Reshaping a nanobody's interface with TonB

The starting design is a nanobody that lays its CDR3 loop along a strand of the energy transducer TonB from Stenotrophomonas indicatrix. Structures and binding outcomes here all come from computer prediction, not measurement.

Target sequence: MTYWKPVEGTFRPQLNVDPGRVPFAEEVTVAYSVNKRGRTYDVKVVEAKPSTAFSGWALNAVKAMRFTATDSNTERTPIRSEMTARWGGGK

Starting nanobody: QVQLVESGGGLVQPGGSLRLSCAASGIIGSISITGWYRQAPGKQRELVARSRSDGSTDYADSVKGRFTISRDNDKSTVYLQMNSLKPEDTAVYYCNILWVDNSTFSVEFSWGQGTQVTVSS

In silico complex, binder last:
Amino acid sequence: MTYWKPVEGTFRPQLNVDPGRVPFAEEVTVAYSVNKRGRTYDVKVVEAKPSTAFSGWALNAVKAMRFTATDSNTERTPIRSEMTARWGGGK
Amino acid sequence: QVQLVESGGGLVQPGGSLRLSCAASGIIGSISITGWYRQAPGKQRELVARSRSDGSTDYADSVKGRFTISRDNDKSTVYLQMNSLKPEDTAVYYCNILWVDNSTFSVEFSWGQGTQVTVSS
Repeated sequence: MTYWKPVEGTFRPQLNVDPGRVPFAEEVTVAYSVNKRGRTYDVKVVEAKPSTAFSGWALNAVKAMRFTATDSNTERTPIRSEMTARWGGGK
Repeated sequence: QVQLVESGGGLVQPGGSLRLSCAASGIIGSISITGWYRQAPGKQRELVARSRSDGSTDYADSVKGRFTISRDNDKSTVYLQMNSLKPEDTAVYYCNILWVDNSTFSVEFSWGQGTQVTVSS
């Protein structure tokens, strides 16, 4: 059962690295809450592989996301959830 | 699968012009950064021109005023207009595209295989 879904296009990490110098693939797991207005709060990185050194891009991207309530969430109930964001490891 | 196909390279005399194209296929998501890099024999690959989704651009000092990067997002194509070419511009030119896949929350990138530009008398 999904109560909130991301607004398409609002996952927009700020990308100021040189692609020729991207050092490695990274996965970052971010915990976040969604309020009644579809905004994230209490956003935290809970895990990053291989390390947390470059995890800020994911944290900031999730902080800026917007969500819409699904049809199953008529009361717009706030939730706590997690997502995994990926850098350079997509296939 | 994402594929980048460069075209428009070739042999040209000093002072001439070329227009490079980089056509991307298979991208799922939105293009964020596009760029052209070049590598001459025995040298490191260097940035030539870069364009970001906010419209900002960067150029190597050696090409400012002579080269222009542009993009057509509807066609997923990046261009490099190269005017007033010099022998020093001789290199393999590579395009690079970085995109965001919103379905997987991923930042993806790929390089083209390169197109040769030769400027000689």

Residues are numbered sequentially along each chain, not by an antibody scheme. In CDR3, Thr104, Phe105 and Val107 make backbone hydrogen bonds to the target's Arg86, and Val107 also to its Gly88. Leu98, Val100, Phe105 and Val107 cover a largely nonpolar target surface that includes Phe11, Pro13, Leu15 and Trp87. Each mutant is built on the best design so far, called the parent, and all substitutions are in the nanobody.

The first mutant has histidine in place of Arg52, phenylalanine in place of Leu98 and histidine in place of Phe109. Arg52 hydrogen-bonds to the target's Leu15 backbone, Leu98 lies against its Leu15 and Pro19, and Phe109 against its Gly88. Relative to the parent, the predicted association is essentially unaltered, so the parent stays. His52 meets target Asn16, Phe98 reaches Val17, Pro19 and Trp87, and His109 meets Pro19 and Gly90. Lost hydrogen bonds, including those to target Asp18 and Gly90, may offset the new packing.

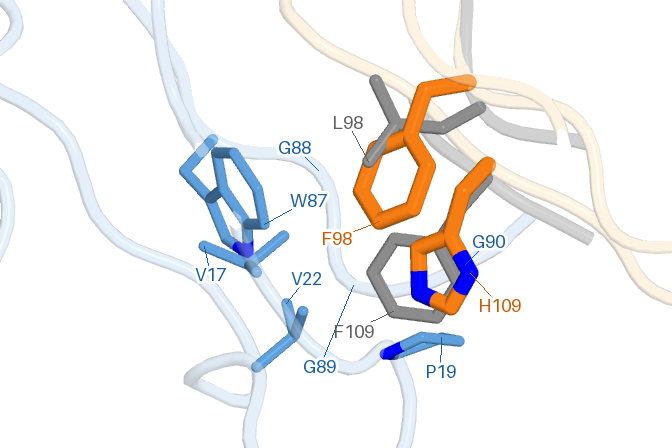
Substitutions to His109 and Phe98 near target Val17, Pro19 and Trp87, with old side chains gray, new ones orange and target residues blue. Only one of the repeated predictions is pictured each time, with dashes for its possible hydrogen bonds; the text counts only contacts that most of the models share.

The next carries tryptophan in place of Ser32, phenylalanine in place of Asn102 and tryptophan in place of Val107. Ser32 grazes target Leu15, Asn102 bonds to the target's Phe11 backbone, and Val107 nestles among its Pro13, Leu15, Trp57 and Trp87. Judged against the parent, these confer greatly diminished predicted binding. No reliable complex emerges. Crowding at 107 is plausible, but the substitutions cannot be separated.

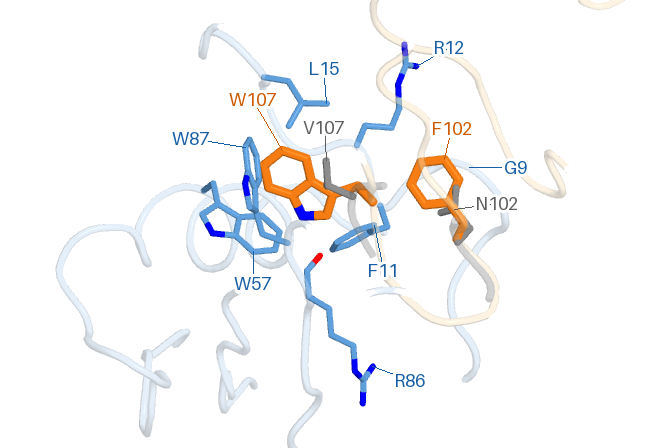
Trp107 and Phe102 laid onto the parent's pose, near target Phe11, Trp57 and Trp87.

Now consider asparagine in place of Phe105, whose ring contacts the target's Pro6, Phe11, Met65, Met83 and Ala85. After this substitution, the predicted affinity is far lower. The mutant has no dependable placement, probably because a small polar amide cannot fill this hydrophobic site.

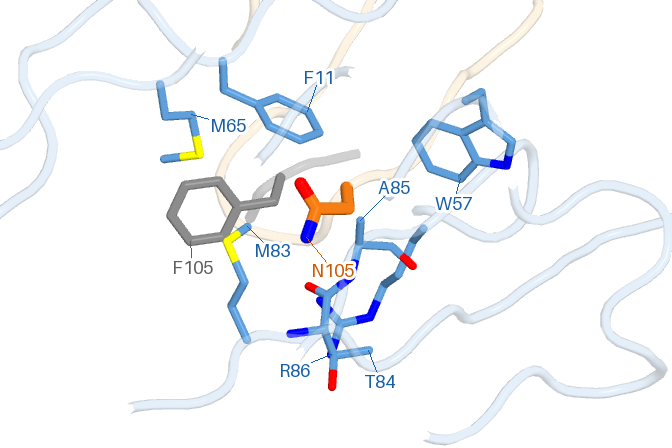
Asn105 laid onto the parent's pose, near target Phe11, Met65 and Met83.

Another mutant combines glutamate in place of Asn102, glycine in place of Glu108 and asparagine in place of Phe109. The old residues respectively bond to the target's Phe11 backbone, bond to its Gly90 backbone and rest on its Gly88. Under these substitutions, the interface is predicted to become stronger, and this mutant becomes the parent. Glu102 bonds to the backbone of target Gly9 as well as Phe11, and Asn109 to that of Pro19 and Gly90, while Gly108 makes little contact. The added bonds may outweigh those lost from Glu108 and framework Tyr37, though no substitution can be credited alone.

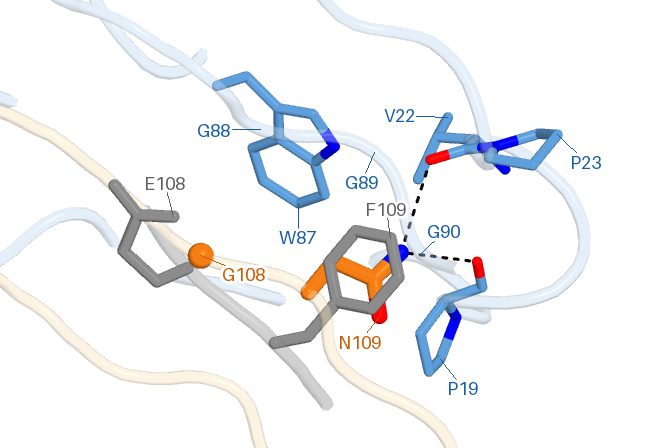
Substitutions to Asn109 and Gly108 beside target Pro19, Trp87 and Gly90.

Next comes glutamine in place of Val107, the residue surrounded by target Pro13, Leu15, Trp57 and Trp87. When this is modeled, the complex is greatly destabilized. Gln107 keeps its backbone pairing and adds hydrogen bonds to the target's Trp57 and the backbone of its Arg12 and Gln14, but it loses touch with Leu15. The new bonds may not repay the cost of burying a polar group in a nonpolar site.

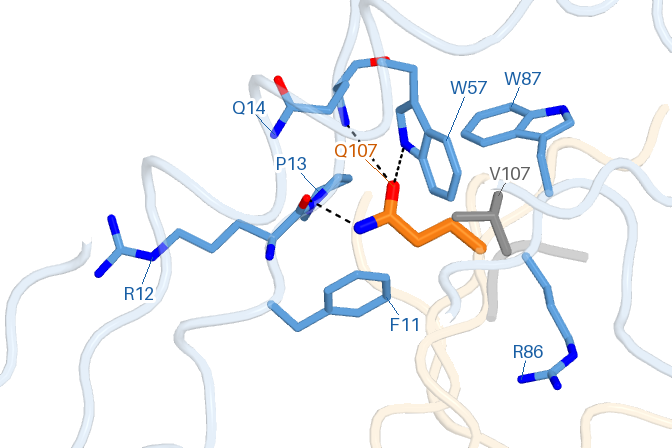
Substitution to Gln107 among target Arg12, Pro13, Gln14 and Trp57.

Take serine in place of Gly108, which only brushes target Gly88. If this goes ahead, the parent is expected to remain the better binder. Ser108 hardly reaches target Gly90, and neighboring Asn109 loses its bond to the target's Pro19. Glycine may allow a backbone shape that positions Asn109 well.

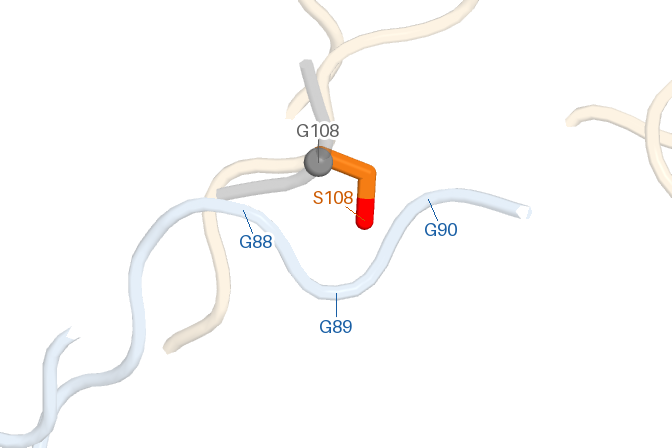
Substitution to Ser108 beside target Gly88, Gly89 and Gly90.

The following mutant has aspartate in place of Ser32, isoleucine in place of Leu98 and proline in place of Gly108. Ser32 skims target Leu15, Leu98 rests on it, and Gly108 skims target Gly88. Relative to the parent, the predicted association weakens. Asp32 forms a salt bridge with target Arg12, and Ile98 touches Leu15, Pro19 and Trp87, but framework Tyr37 and Trp111 slip off target Pro19. Proline's rigidity could be responsible, although it is not tested alone.

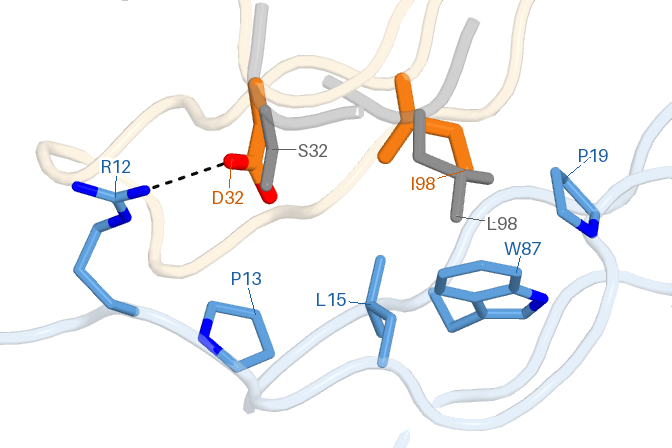
Substitutions to Ile98 and Asp32 near target Arg12, Leu15 and Pro19.

Now the substitutions are aspartate in place of Glu102, leucine in place of Gly108 and aspartate in place of Asn109. Glu102 bonds to the target's backbone at Gly9 and Phe11, Asn109 does so at Pro19 and Gly90, and Gly108 sits lightly by Gly88. Judged against the parent, the mutant shows greatly diminished predicted binding. Leu108 meets target Gly90, but Asp102 holds only Gly9 and Asp109 loses its bonds. Shorter reach at 102 and the loss of an amide hydrogen-bond donor at 109 may both matter.

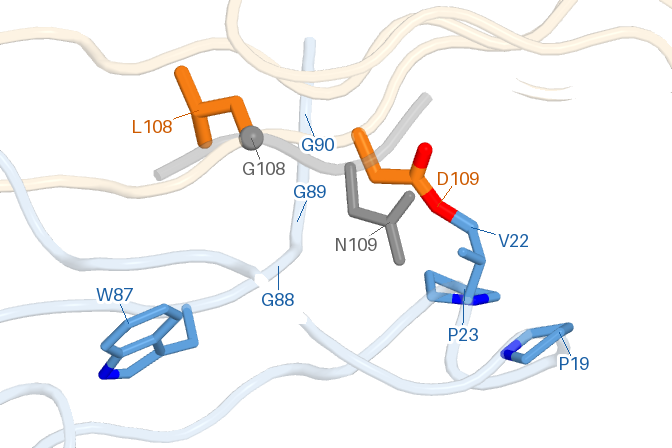
Substitutions to Asp109 and Leu108 near target Pro19, Val22 and Gly90.

Consider leucine in place of Phe105, which in this parent contacts target Phe11, Met83 and Ala85. After the substitution, the computed affinity is much lower, and no trustworthy arrangement is found. Leucine is hydrophobic too, so the site probably needs the size or flat shape of the ring.

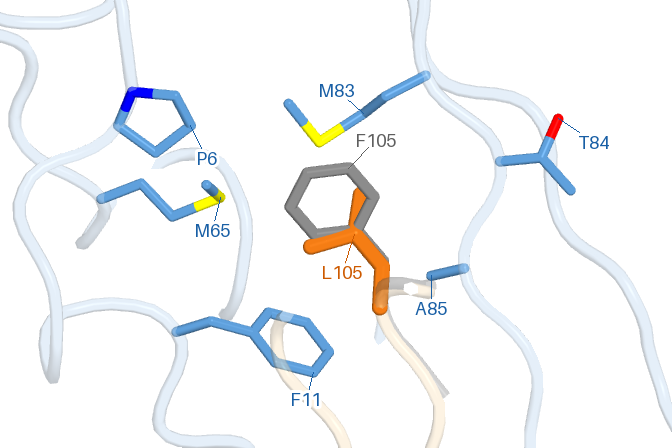
Substitution to Leu105 near target Phe11, Met83 and Ala85.

Another mutant brings leucine in place of Ser32, serine in place of Phe105 and lysine in place of Val107. Ser32 lies just by target Leu15, while Phe105 and Val107 fill the sites by target Met83 and Trp57. Under these substitutions, the interface is predicted to become far weaker. The nanobody finds no reliable seat, plausibly because it both loses a ring and puts a charge among nonpolar residues.

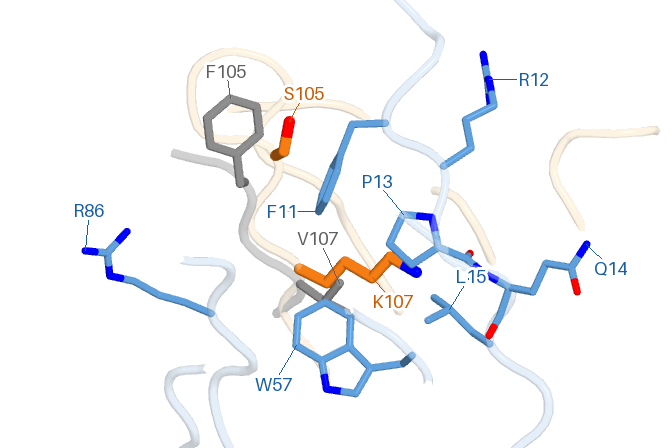
Lys107 and Ser105 laid onto the parent's pose, near target Phe11, Pro13 and Trp57.

Next is glycine in place of Ser106, which has only glancing contact with target Phe11 and Arg86. When this is modeled, the complex is destabilized. The contacts are unchanged and do not explain the result. Glycine might loosen the strand between Phe105 and Val107.

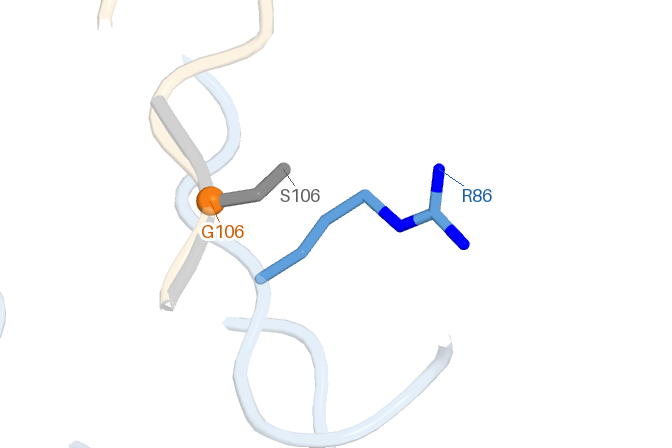
Substitution to Gly106 beside target Arg86.

Then come tyrosine in place of Leu98, lysine in place of Glu102 and valine in place of Asn109. Leu98 leans on target Leu15, and the other two bond to the target's backbone, at Gly9 and Phe11 and at Pro19 and Gly90. If these go ahead, the parent is expected to be by far the better binder. No credible complex forms in the model. Added bulk, reversed charge and a lost amide could each contribute.

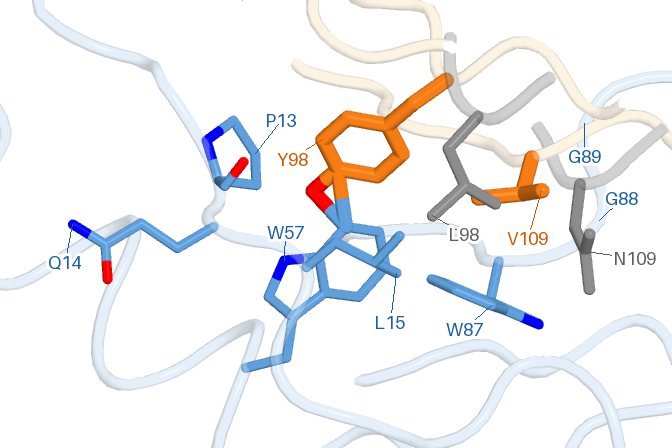
Substitutions to Val109 and Tyr98 near target Pro13, Leu15 and Trp87.

A further mutant has asparagine in place of Ser53, phenylalanine in place of Leu98 and phenylalanine in place of Val100. Ser53 grazes target Arg12, Leu98 contacts its Leu15, and Val100 its Phe11 and Pro13. Relative to the parent, the predicted association weakens sharply. The placement is too uncertain to read contacts from, though the added rings may crowd the interface together.

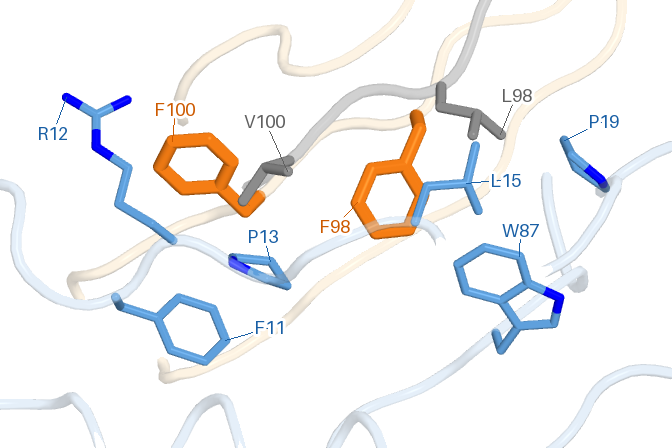
Substitutions to Phe98 and Phe100 near target Phe11, Pro13 and Leu15.

Now take lysine alone in place of Leu98, the neighbor of target Leu15. Judged against the parent, it confers greatly diminished predicted binding, with no dependable docking. A charged side chain is probably costly to bury against this nonpolar surface.

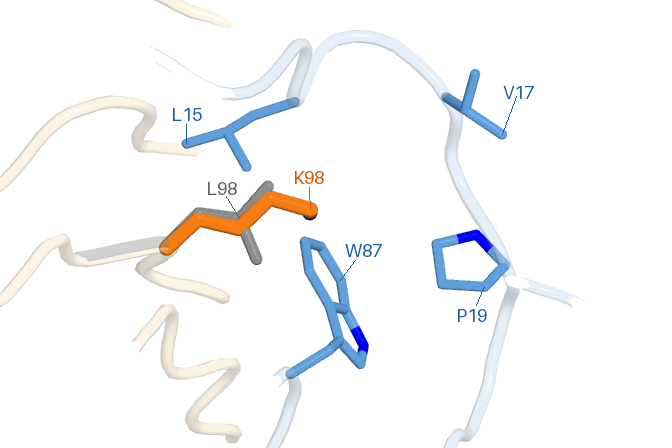
Substitution to Lys98 near target Leu15, Val17, Pro19 and Trp87.

In CDR2, the next mutant has aspartate in place of Ser53, which scarcely reaches target Arg12. After this substitution, the predicted affinity is higher, and the mutant becomes the parent. Asp53 lies against Arg12 and forms a salt bridge with it. In CDR1, Ser30 and the Ile31 backbone also gain hydrogen bonds to that arginine, and Ser32 settles on target Pro13. The negative charge likely holds Arg12 where both loops can engage it, outweighing some lost packing on target Leu15 and Ala85.

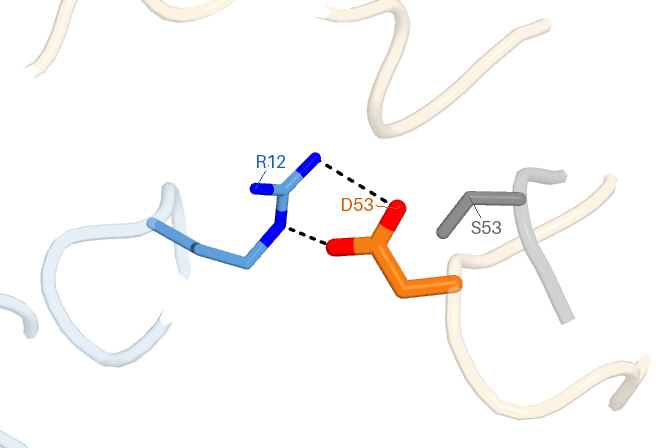
Substitution to Asp53 beside target Arg12.

On this parent comes phenylalanine in place of Leu98, which now contacts target Pro13, Pro19 and Trp87. Under this substitution, the interface is predicted to become much weaker. Phe98 trades Pro13 for target Leu15 and Val22, and Asn109 loses its bonds to the target's Pro19 and Val22. The ring may displace Asn109, which could explain why it was tolerated in the first mutant, where 109 was histidine.

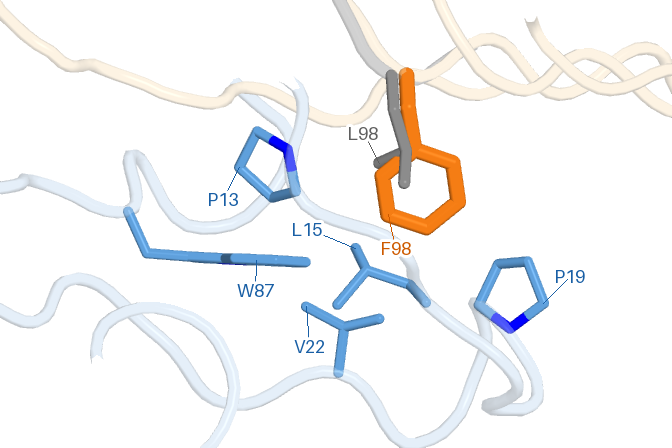
Substitution to Phe98 among target Leu15, Pro19, Val22 and Trp87.

Consider serine in place of Phe105, here touching target Pro6, Phe11 and Met83. When this is modeled, the complex is strongly destabilized. Ser105 keeps the backbone pairing with target Arg86 and the contact with Phe11, but loses Pro6 and Met83. As with asparagine and leucine, a smaller side chain seems unable to stand in for the ring.

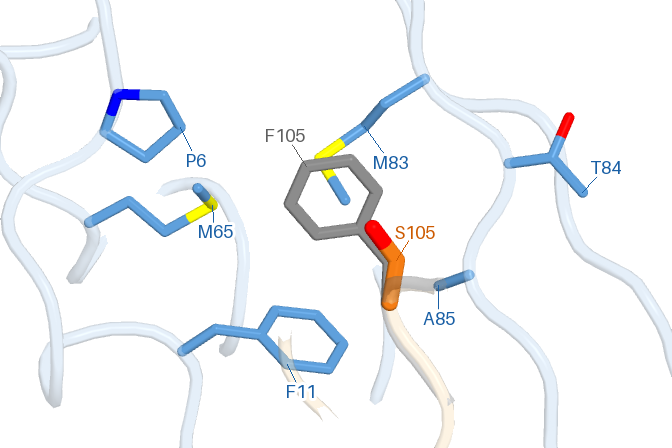
Substitution to Ser105 near target Pro6, Phe11 and Met83.

Another mutant combines alanine in place of Ser32, aspartate in place of Glu102 and phenylalanine in place of Asn109. Ser32 rests on target Pro13, Glu102 bonds to the target's backbone at Gly9 and Phe11, and Asn109 at Pro19 and Val22. If these go ahead, the parent is expected to be much the better binder. Ala32 makes no lasting contact, Asp102 again holds only Gly9, and Phe109 lies against target Pro19 and Trp87 without hydrogen bonds. These combined losses likely account for the decline.

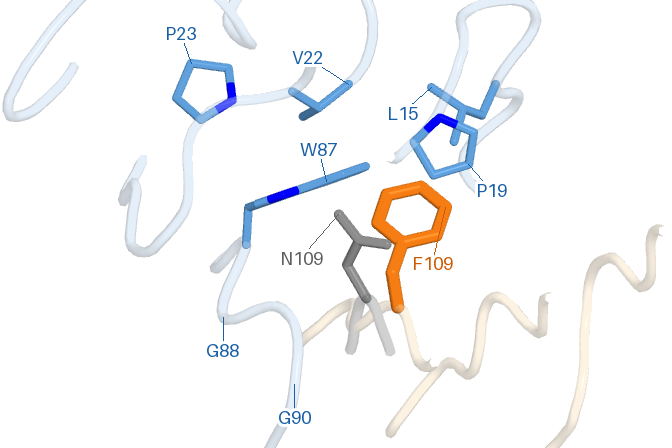
Substitution to Phe109 near target Pro19, Val22 and Trp87.

The best design overall carries Asp53, Glu102, Gly108 and Asn109. It is predicted to bind far better than the starting nanobody, with moderate confidence in the modeled interface.

Final nanobody: QVQLVESGGGLVQPGGSLRLSCAASGIIGSISITGWYRQAPGKQRELVARSRDDGSTDYADSVKGRFTISRDNDKSTVYLQMNSLKPEDTAVYYCNILWVDESTFSVGNSWGQGTQVTVSS

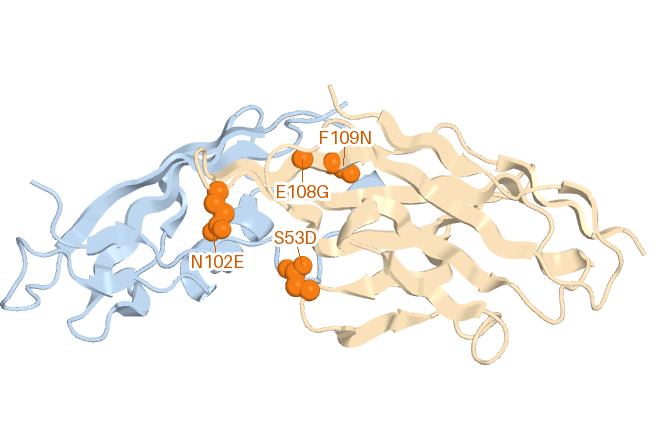
The final complex, with the target pale blue, the nanobody pale orange and the side chains that differ from the start as orange spheres.

Against this target, the predictions favor a CDR3 that pairs its backbone with TonB's Arg86 and Gly88 and presents closely fitted nonpolar side chains. These are phenylalanine at 105 against target Pro6, Phe11 and Met83, valine at 107 against Pro13, Trp57 and Trp87, and leucine at 98 against Pro13, Pro19 and Trp87. Around that core, they favor aspartate at 53 to pair with target Arg12. They also favor glutamate at 102 and asparagine at 109 to bond to exposed target backbone, with glycine at 108, although these three were gained only as a set.

The predictions disfavor shrinking the ring at 105, putting polar or charged groups at 107, and adding charge at 98 or bulk there alongside Asn109. They also disfavor replacing Gly108 or putting glycine at 106, even though neither position makes much contact. Extra hydrogen bonds appear to help around the edges of this interface, provided the hydrophobic center keeps its fit.